The target is a YdhG-like domain-containing protein from Flavobacteriaceae.

Target sequence: MEHETITNPLYIDVALRRMIKKHLPHLQIRKDDSSGFEAAGTIPTQQGKQKVDGFYFASTVPKPNDCRLYFFPIYTDPSLFENLDPVLRKCLKGKSCFHIKKMDDSLKSSIEAMIDKGISLYKEKGLLTS

Starting nanobody (VHH), numbered sequentially along the chain: QVQLVESGGGLVQAGGSLRLSCAASGSIFPIFSMGWYRQAPGKERELVAAIDRLGNTKYADSVKGRFTISRDNAKNTVYLQMNSLKPEDTAVYYCNFWDWGDEPGSDGEDSYWGKGTPVTVSS

Here is the predicted structure of the unmutated complex.
């Protein structure tokens, strides 16, 4: 039962949101409703030319046939993610959007590891409060 | 329900300047890359300029040094400053917002296109 593959995009979305929420209160939640989810860092900073109250971290958006995970650390620092799990990398479309159609325990663990690495990166850059 | 509206096109003499604007109505989520494409009659649509979430820019070789893209995230607006215009810049100019990569979304579900604004550069 614990080893079954999740294929419902809404349940995938719930799981992804929980993975990100593990890092509260170091992240702040900007959006958490039926249309999507967004988290950012907690230290006011510059993002490009814009003043922001936290550097963007990740979003999830449930779609009819998959759940989208937008993960900004891989966009800003792609060299840190060169050894990403190959199954997870196949989900990556463009530079920062993962299309998750199914999620077994292995992929879940790989996503958790990727998120943890992003958190470590943001801590090193001074983007998260302690 | 995002709608993109271009403005600032028109007729201009060669050597002149135009500034195109494109605004999105409604909330954009997540933050998109923004760009300008153009299409002359009988030709394929081509990328003119793009700008990403960090402010990094990309330009077609034919416009480098003459055109400048910028964005205002508070207004959900992208701009194209076009200087030293040439007759070969004559085209319909389209703004495009998308959520990943350097290109409009491959499936189209995650990108938005404007209706286009015509630009005519007379010799």
């Amino acid at each position: 039962m614990e080893h079954e593959t999740i294929t419902n995009p809404l349940y995938i979305d719930v799981a992804l949101r929980r993975m990100i929420k593990k890092h509260l209160p170091h992240l702040q939640i900007r959006k958490d409703d039926s249309s999507g989810f967004e988290a950012a860092g907690t230290i006011p900073t510059q993002q490009g030319k814009q003043k922001v109250d936290g550097f963007y971290f990740a979003s999830t958006v449930p779609k009819p046939n998959d759940c989208r995970l937008y993960f900004f650390p891989i966009y800003t620092d792609p060299s840190l993610f060169e050894n990403l799990d190959p199954v997870l990398r196949k989900c990556l479309k463009g530079k920062s959007c993962f299309h998750i159609k199914k999620m077994d325990d292995s992929l879940k663990s790989s996503i958790e590891a990727m998120i943890d690495k992003g958190i470590s990166l943001y801590k090193e850059k001074g983007l998260l409060t302690s | 329900q995002v709608q993109l509206v271009e403005s600032g096109g028109g007729l201009v003499q060669a050597g002149g300047s135009l500034r195109l604007s494109c605004a999105a109505s409604g909330s954009i989520f997540p933050i998109f890359s923004m760009g300008w494409y153009r299409q002359a009659p009988g030709k394929e649509r081509e990328l003119v300029a793009a700008i990403d979430r960090l402010g990094n820019t990309k330009y077609a070789d034919s416009v480098k040094g003459r055109f400048t893209i910028s964005r205002d995230n508070a207004k959900n607006t992208v701009y194209l400053q076009m200087n030293s215009l040439k007759p070969e810049d004559t085209a319909v100019y389209y703004c495009n917002f998308w959520d990943w990569g350097d290109e409009p979304g491959s499936d189209g579900e995650d990108s938005y296109w404007g209706k286009g604004t015509p630009v005519t550069v007379s010799s």

All structures and changes in binding described here were computed, not measured.

## Mutant 1: L54->K + G101->E

L54->K in CDR2 and G101->E in CDR3 were together predicted to bind worse than the starting design, which was kept. Neither version could be placed reliably on the target, so there were no contacts to explain the difference.

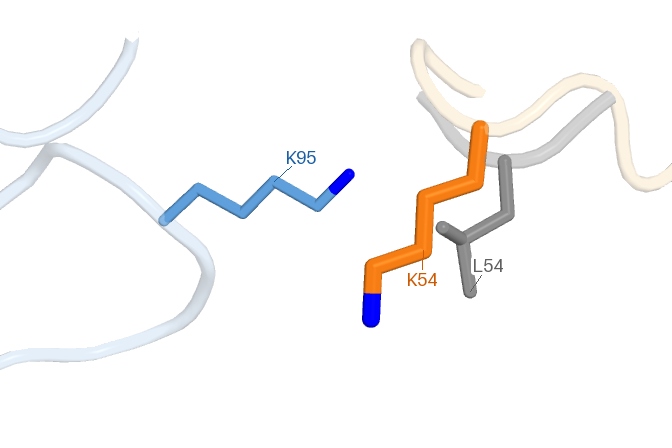
L54->K near target K95, with the old binder overlaid on the new pose, the old side chain gray, the new one orange and target residues blue. In every panel, a dashed line is a polar contact in that particular model; the description keeps to bonds found in a majority of the models.

## Mutant 2: R53->L

With R53->L in CDR2, predicted affinity was far higher, and this became the best design so far. The previously uncertain binder now had a defined position, with L53 against target Y56 and F72. These aromatic rings probably suited a hydrophobic leucine better than a long, charged arginine.

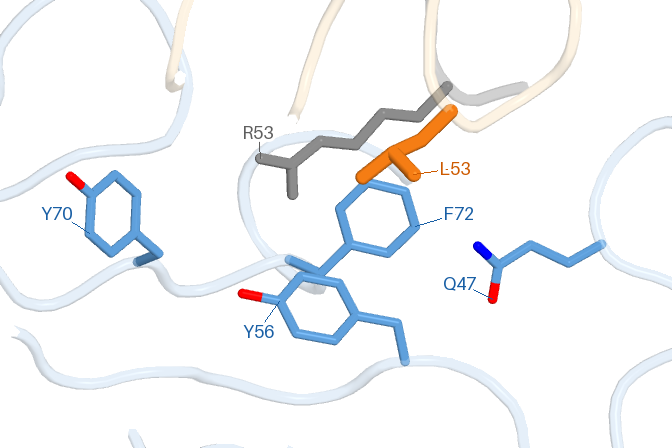
R53->L with target Q47, Y56, Y70 and F72.

## Mutant 3: F32->Y

The CDR1 mutation F32->Y was predicted to bind far worse and was dropped. F32 had only grazed target S96, and tyrosine made no consistent contact. So small a change in contacts did not explain the loss; the added hydroxyl may have disturbed the loop.

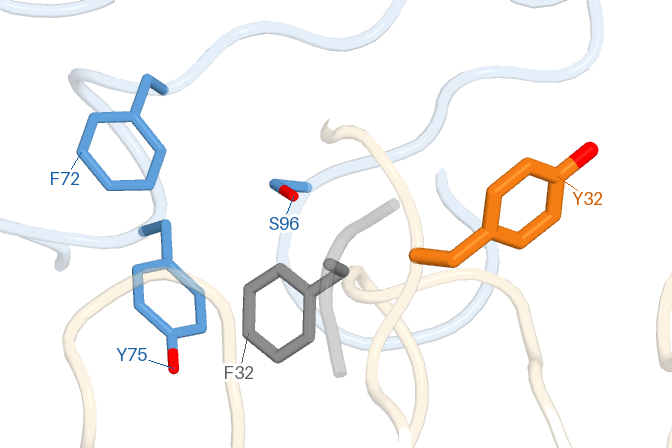
F32->Y with target F72, Y75 and S96.

## Mutant 4: L53->G + D102->R

Combining L53->G with D102->R in CDR3 lowered predicted affinity, so neither was kept. Glycine gave up leucine's packing with target Y56 and F72 and only brushed Q47 and Y75, while arginine lost aspartate's faint contact with target G94. Binder P30 and I31 picked up the two rings instead. Losing the leucine was a plausible cause, but the mutations were not separated.

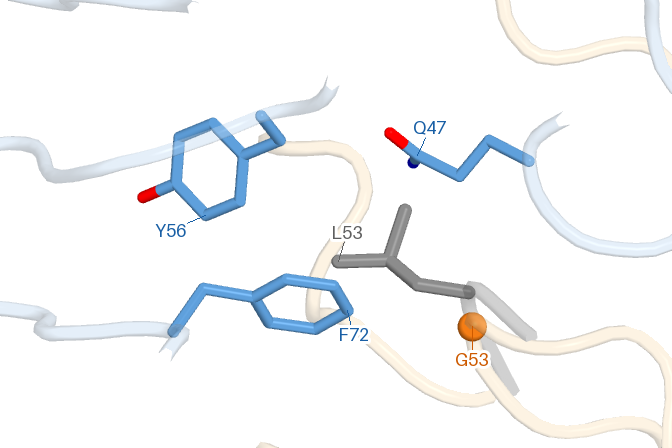
L53->G with target Q47, Y56 and F72.

## Mutant 5: P30->S + S33->E

The CDR1 pair P30->S + S33->E was predicted to bind better, and both were carried forward. Proline had rested on target Y70, whereas serine hydrogen-bonded to target E38 and lay against Y56. Position 33, previously without a lasting contact, gained a salt bridge to target K95 and a hydrogen bond to Y75.

Binder D52 lost its bond to target Y75, but L53 now engaged that residue and L54 reached target T76. Both new side chains had found polar partners, so either could have contributed.

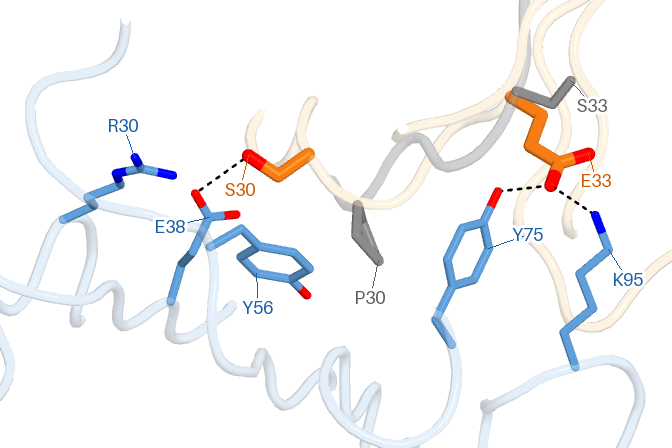
P30->S + S33->E with target R30, E38, Y56, Y75 and K95, the old binder overlaid on the new pose.

## Mutant 6: I31->V

Shortening a CDR1 side chain with I31->V gave lower predicted affinity, and isoleucine stayed. Both residues sat against target Y70, so the contacts did not distinguish them. Valine, one carbon smaller, may have covered the ring less fully.

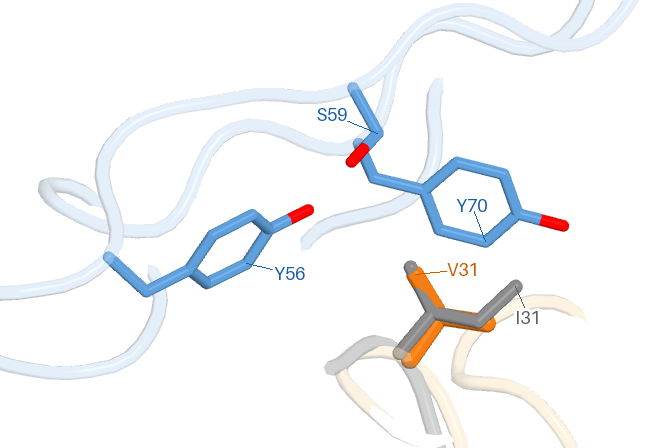
I31->V with target Y56, S59 and Y70.

## Mutant 7: I28->R

I28->R, also in CDR1, was predicted to bind worse and was discarded. Isoleucine had leaned on target K31, but arginine found no stable partner, and binder S30 lost contact with target Y56. A positive charge was probably a poor neighbor for the lysine.

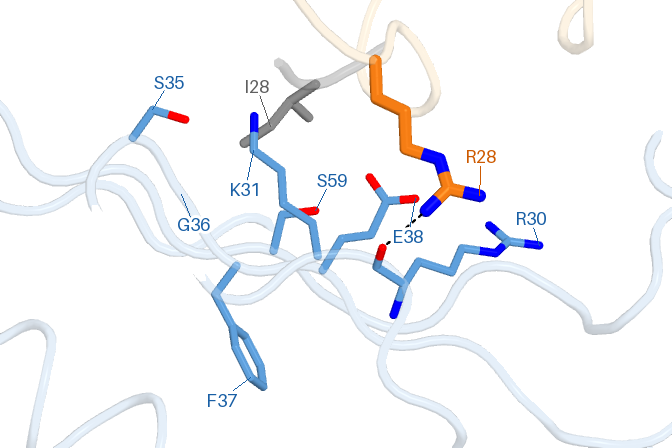
I28->R with target R30, K31, S35, G36, F37, E38 and S59.

## Mutant 8: D99->A

Predicted affinity fell with D99->A in CDR3, so aspartate was retained. Alanine still touched target Y70 but could not hydrogen-bond to it. Binder E33 and L53 also lost their bonds to target Y75. Binder D110 and D52 formed replacement bonds to Y70 and Y75, respectively, which apparently did not compensate.

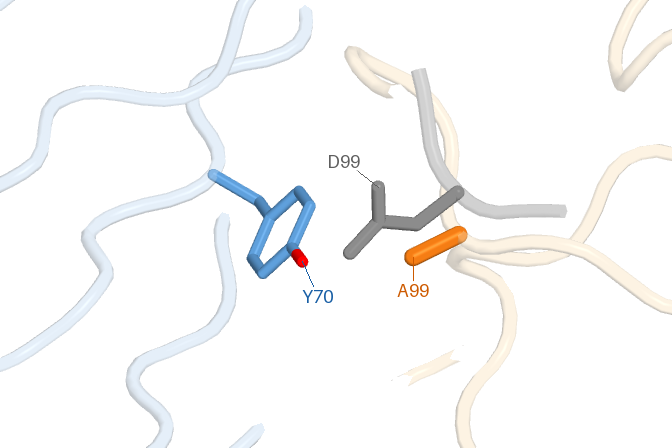
D99->A with target Y70.

## Mutant 9: W100->M

The CDR3 mutant W100->M was predicted to bind better and became the best design so far. Methionine kept tryptophan's contacts with target Y56, Y70, F72, Y75 and S96, along with the backbone-to-backbone hydrogen bond to K95, and added another to S96. Binder E33 took over the packing against target K95, and framework N73 engaged target Q50. The slimmer, flexible side chain may have let the backbones pair more closely while still filling the aromatic site.

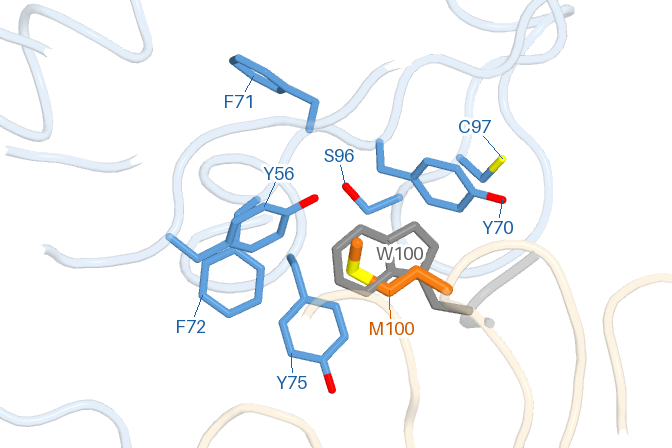
W100->M with target Y56, Y70, F71, F72, Y75, S96 and C97.

## Mutant 10: S30->L

S30->L lowered predicted affinity and was not kept. Serine's hydrogen bond to target E38 and contact with Y56 gave way to a glancing touch on E38, and binder N73 lost its backbone bond to target Q50. Leucine had no hydroxyl to offer the carboxylate, a likely reason for the decline.

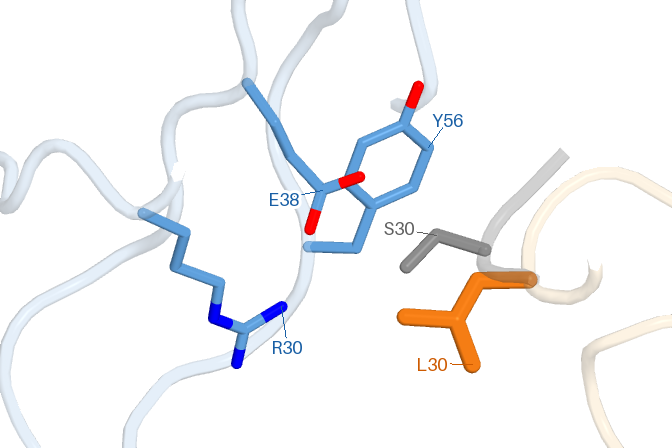
S30->L with target R30, E38 and Y56.

## Mutant 11: G101->E

On its own, G101->E was predicted to bind far worse, and glycine stayed. Glycine had only skimmed target K93, G94 and C97. Glutamate pressed against G94 and C97 and hydrogen-bonded to S96 and the backbone of K95 and S96, and other contacts appeared elsewhere.

However, binder E33 lost its bond to target Y75 and its packing with Y75 and K95. Making room for a side chain at 101 may have displaced more valuable interactions than it added.

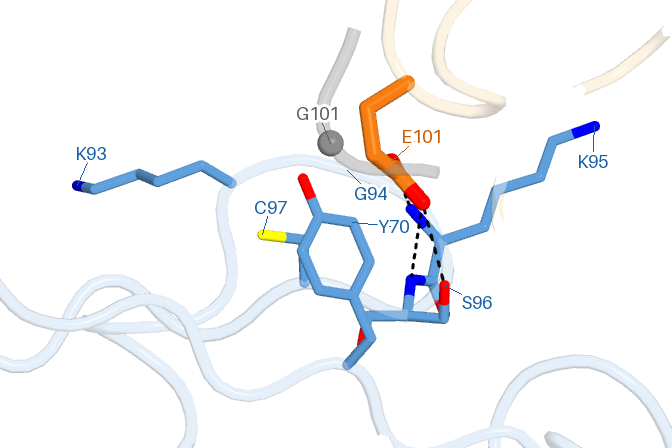
G101->E with target Y70, K93, G94, K95, S96 and C97.

## Mutant 12: S30->V

With S30->V, predicted affinity was far lower, so serine remained. Valine lay against target Y70 instead of E38 and Y56. Binder I31 lost Y70, and E33 no longer packed with target Y75 or K95. This suggested that CDR1 had shifted without the serine's hydrogen bond.

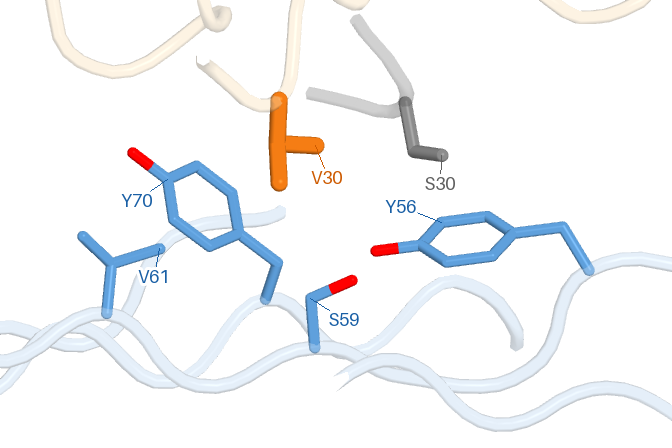
S30->V with target Y56, S59, V61 and Y70, the old binder overlaid on the new pose.

## Mutant 13: F29->L

F29->L in CDR1 was predicted to bind better and was adopted. Phenylalanine had held no regular contact, while leucine settled against target E38. Binder S30 gained a hydrogen bond to target R30 and the L53 backbone gained one to target Q47, although M100 lost target Y56. The smaller residue may have let CDR1 sit closer.

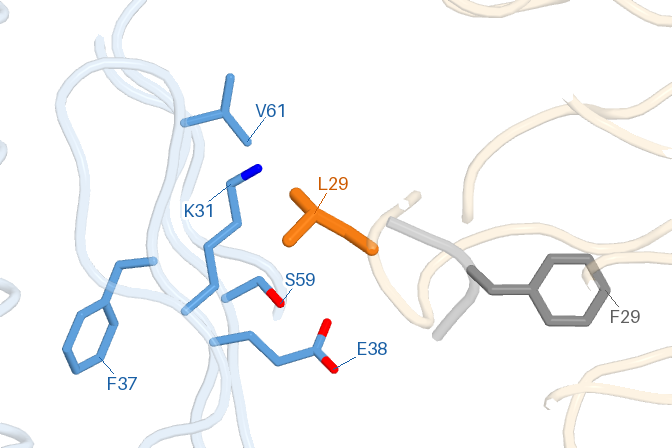
F29->L with target K31, F37, E38, S59 and V61, the old binder overlaid on the new pose.

## Mutant 14: S30->P

Restoring the original proline with S30->P gave far lower predicted affinity, and serine was kept. Proline touched target E38 and Y56 but lost all of serine's hydrogen bonds to target R30 and E38, probably because it has neither a hydroxyl nor a backbone NH. Binder L29, L53 and N73 also lost contacts. With E33 still present, this showed that the serine mattered in its own right.

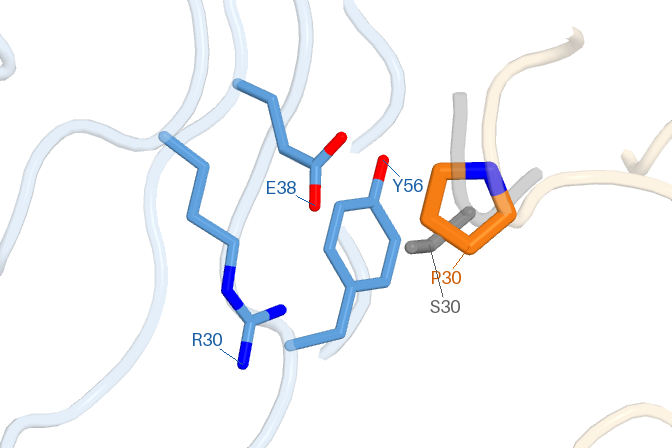
S30->P with target R30, E38 and Y56.

## Mutant 15: S30->G + L54->R

The double mutant S30->G + L54->R was predicted to bind far worse and was set aside. It removed both serine's hydroxyl and the leucine that had lain across target F72, Y75 and T76. The binder's placement became uncertain, so neither new contacts nor each mutation's share could be established.

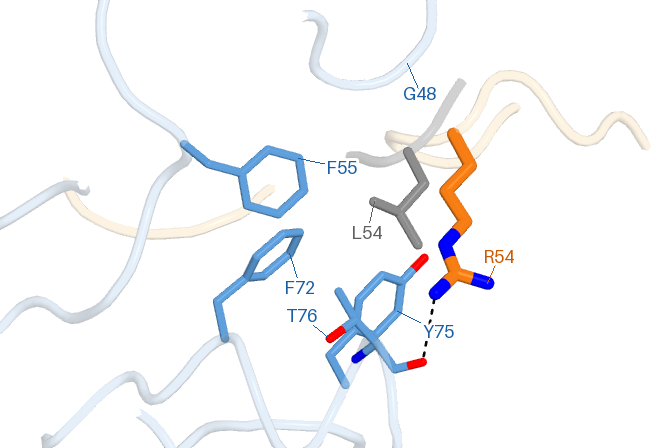
L54->R with target G48, F55, F72, Y75 and T76.

## Mutant 16: L54->N + G101->D

Predicted affinity was far lower for L54->N + G101->D, and neither was retained. Asparagine left target F72, Y75 and T76 to hydrogen-bond with Q47 and the K49 backbone. Aspartate bonded to target S96 and the backbone of K95 and C97, while binder E33 lost Y75 and its salt bridge to K95. This resembled G101->E, though the missing leucine may also have contributed.

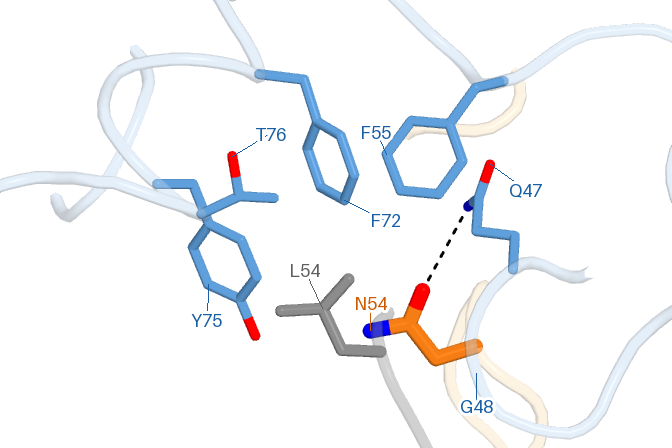
L54->N with target Q47, G48, F55, F72, Y75 and T76.

## What the target wants from a binder

The best design overall was mutant 13, carrying F29->L + P30->S + S33->E + R53->L + W100->M. It had a confidently modelled interface and was predicted to bind far better than the start.

Final sequence: QVQLVESGGGLVQAGGSLRLSCAASGSILSIFEMGWYRQAPGKERELVAAIDLLGNTKYADSVKGRFTISRDNAKNTVYLQMNSLKPEDTAVYYCNFWDMGDEPGSDGEDSYWGKGTPVTVSS

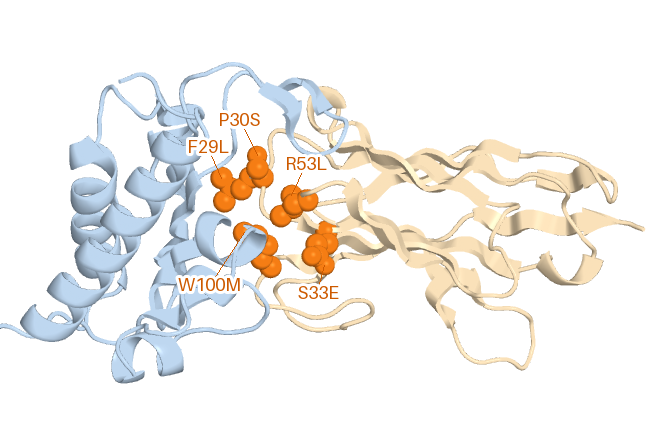
The final complex, with the target pale blue, the binder pale orange and side chains that differ from the start as orange spheres.

The predictions favored aliphatic side chains over the target's aromatic patch of Y70, F72 and Y75: leucine at binder position 53, methionine at 100 and isoleucine at 31. L54 also lay there, although it was only ever replaced alongside another mutation. Larger was not always better, since leucine beat phenylalanine at 29 and methionine beat tryptophan at 100.

Around that patch, the predictions favored specific polar partners. Binder S30, bonded to target R30 and E38, outperformed leucine, valine and proline. Binder D99 bonded to target Y70, and E33, never tested alone, linked target Y75 and K95. Binder E109 and D110 formed salt bridges with target R68, D110 also reached K63, and framework R71 and N73 contacted target Q50, but none of these four was varied.

The changes to avoid, according to the predictions, were arginine at binder positions 28 and 53, tyrosine at 32, loss of the hydroxyl at 30, and an acidic residue in place of G101, where extra hydrogen bonds came with the loss of established contacts.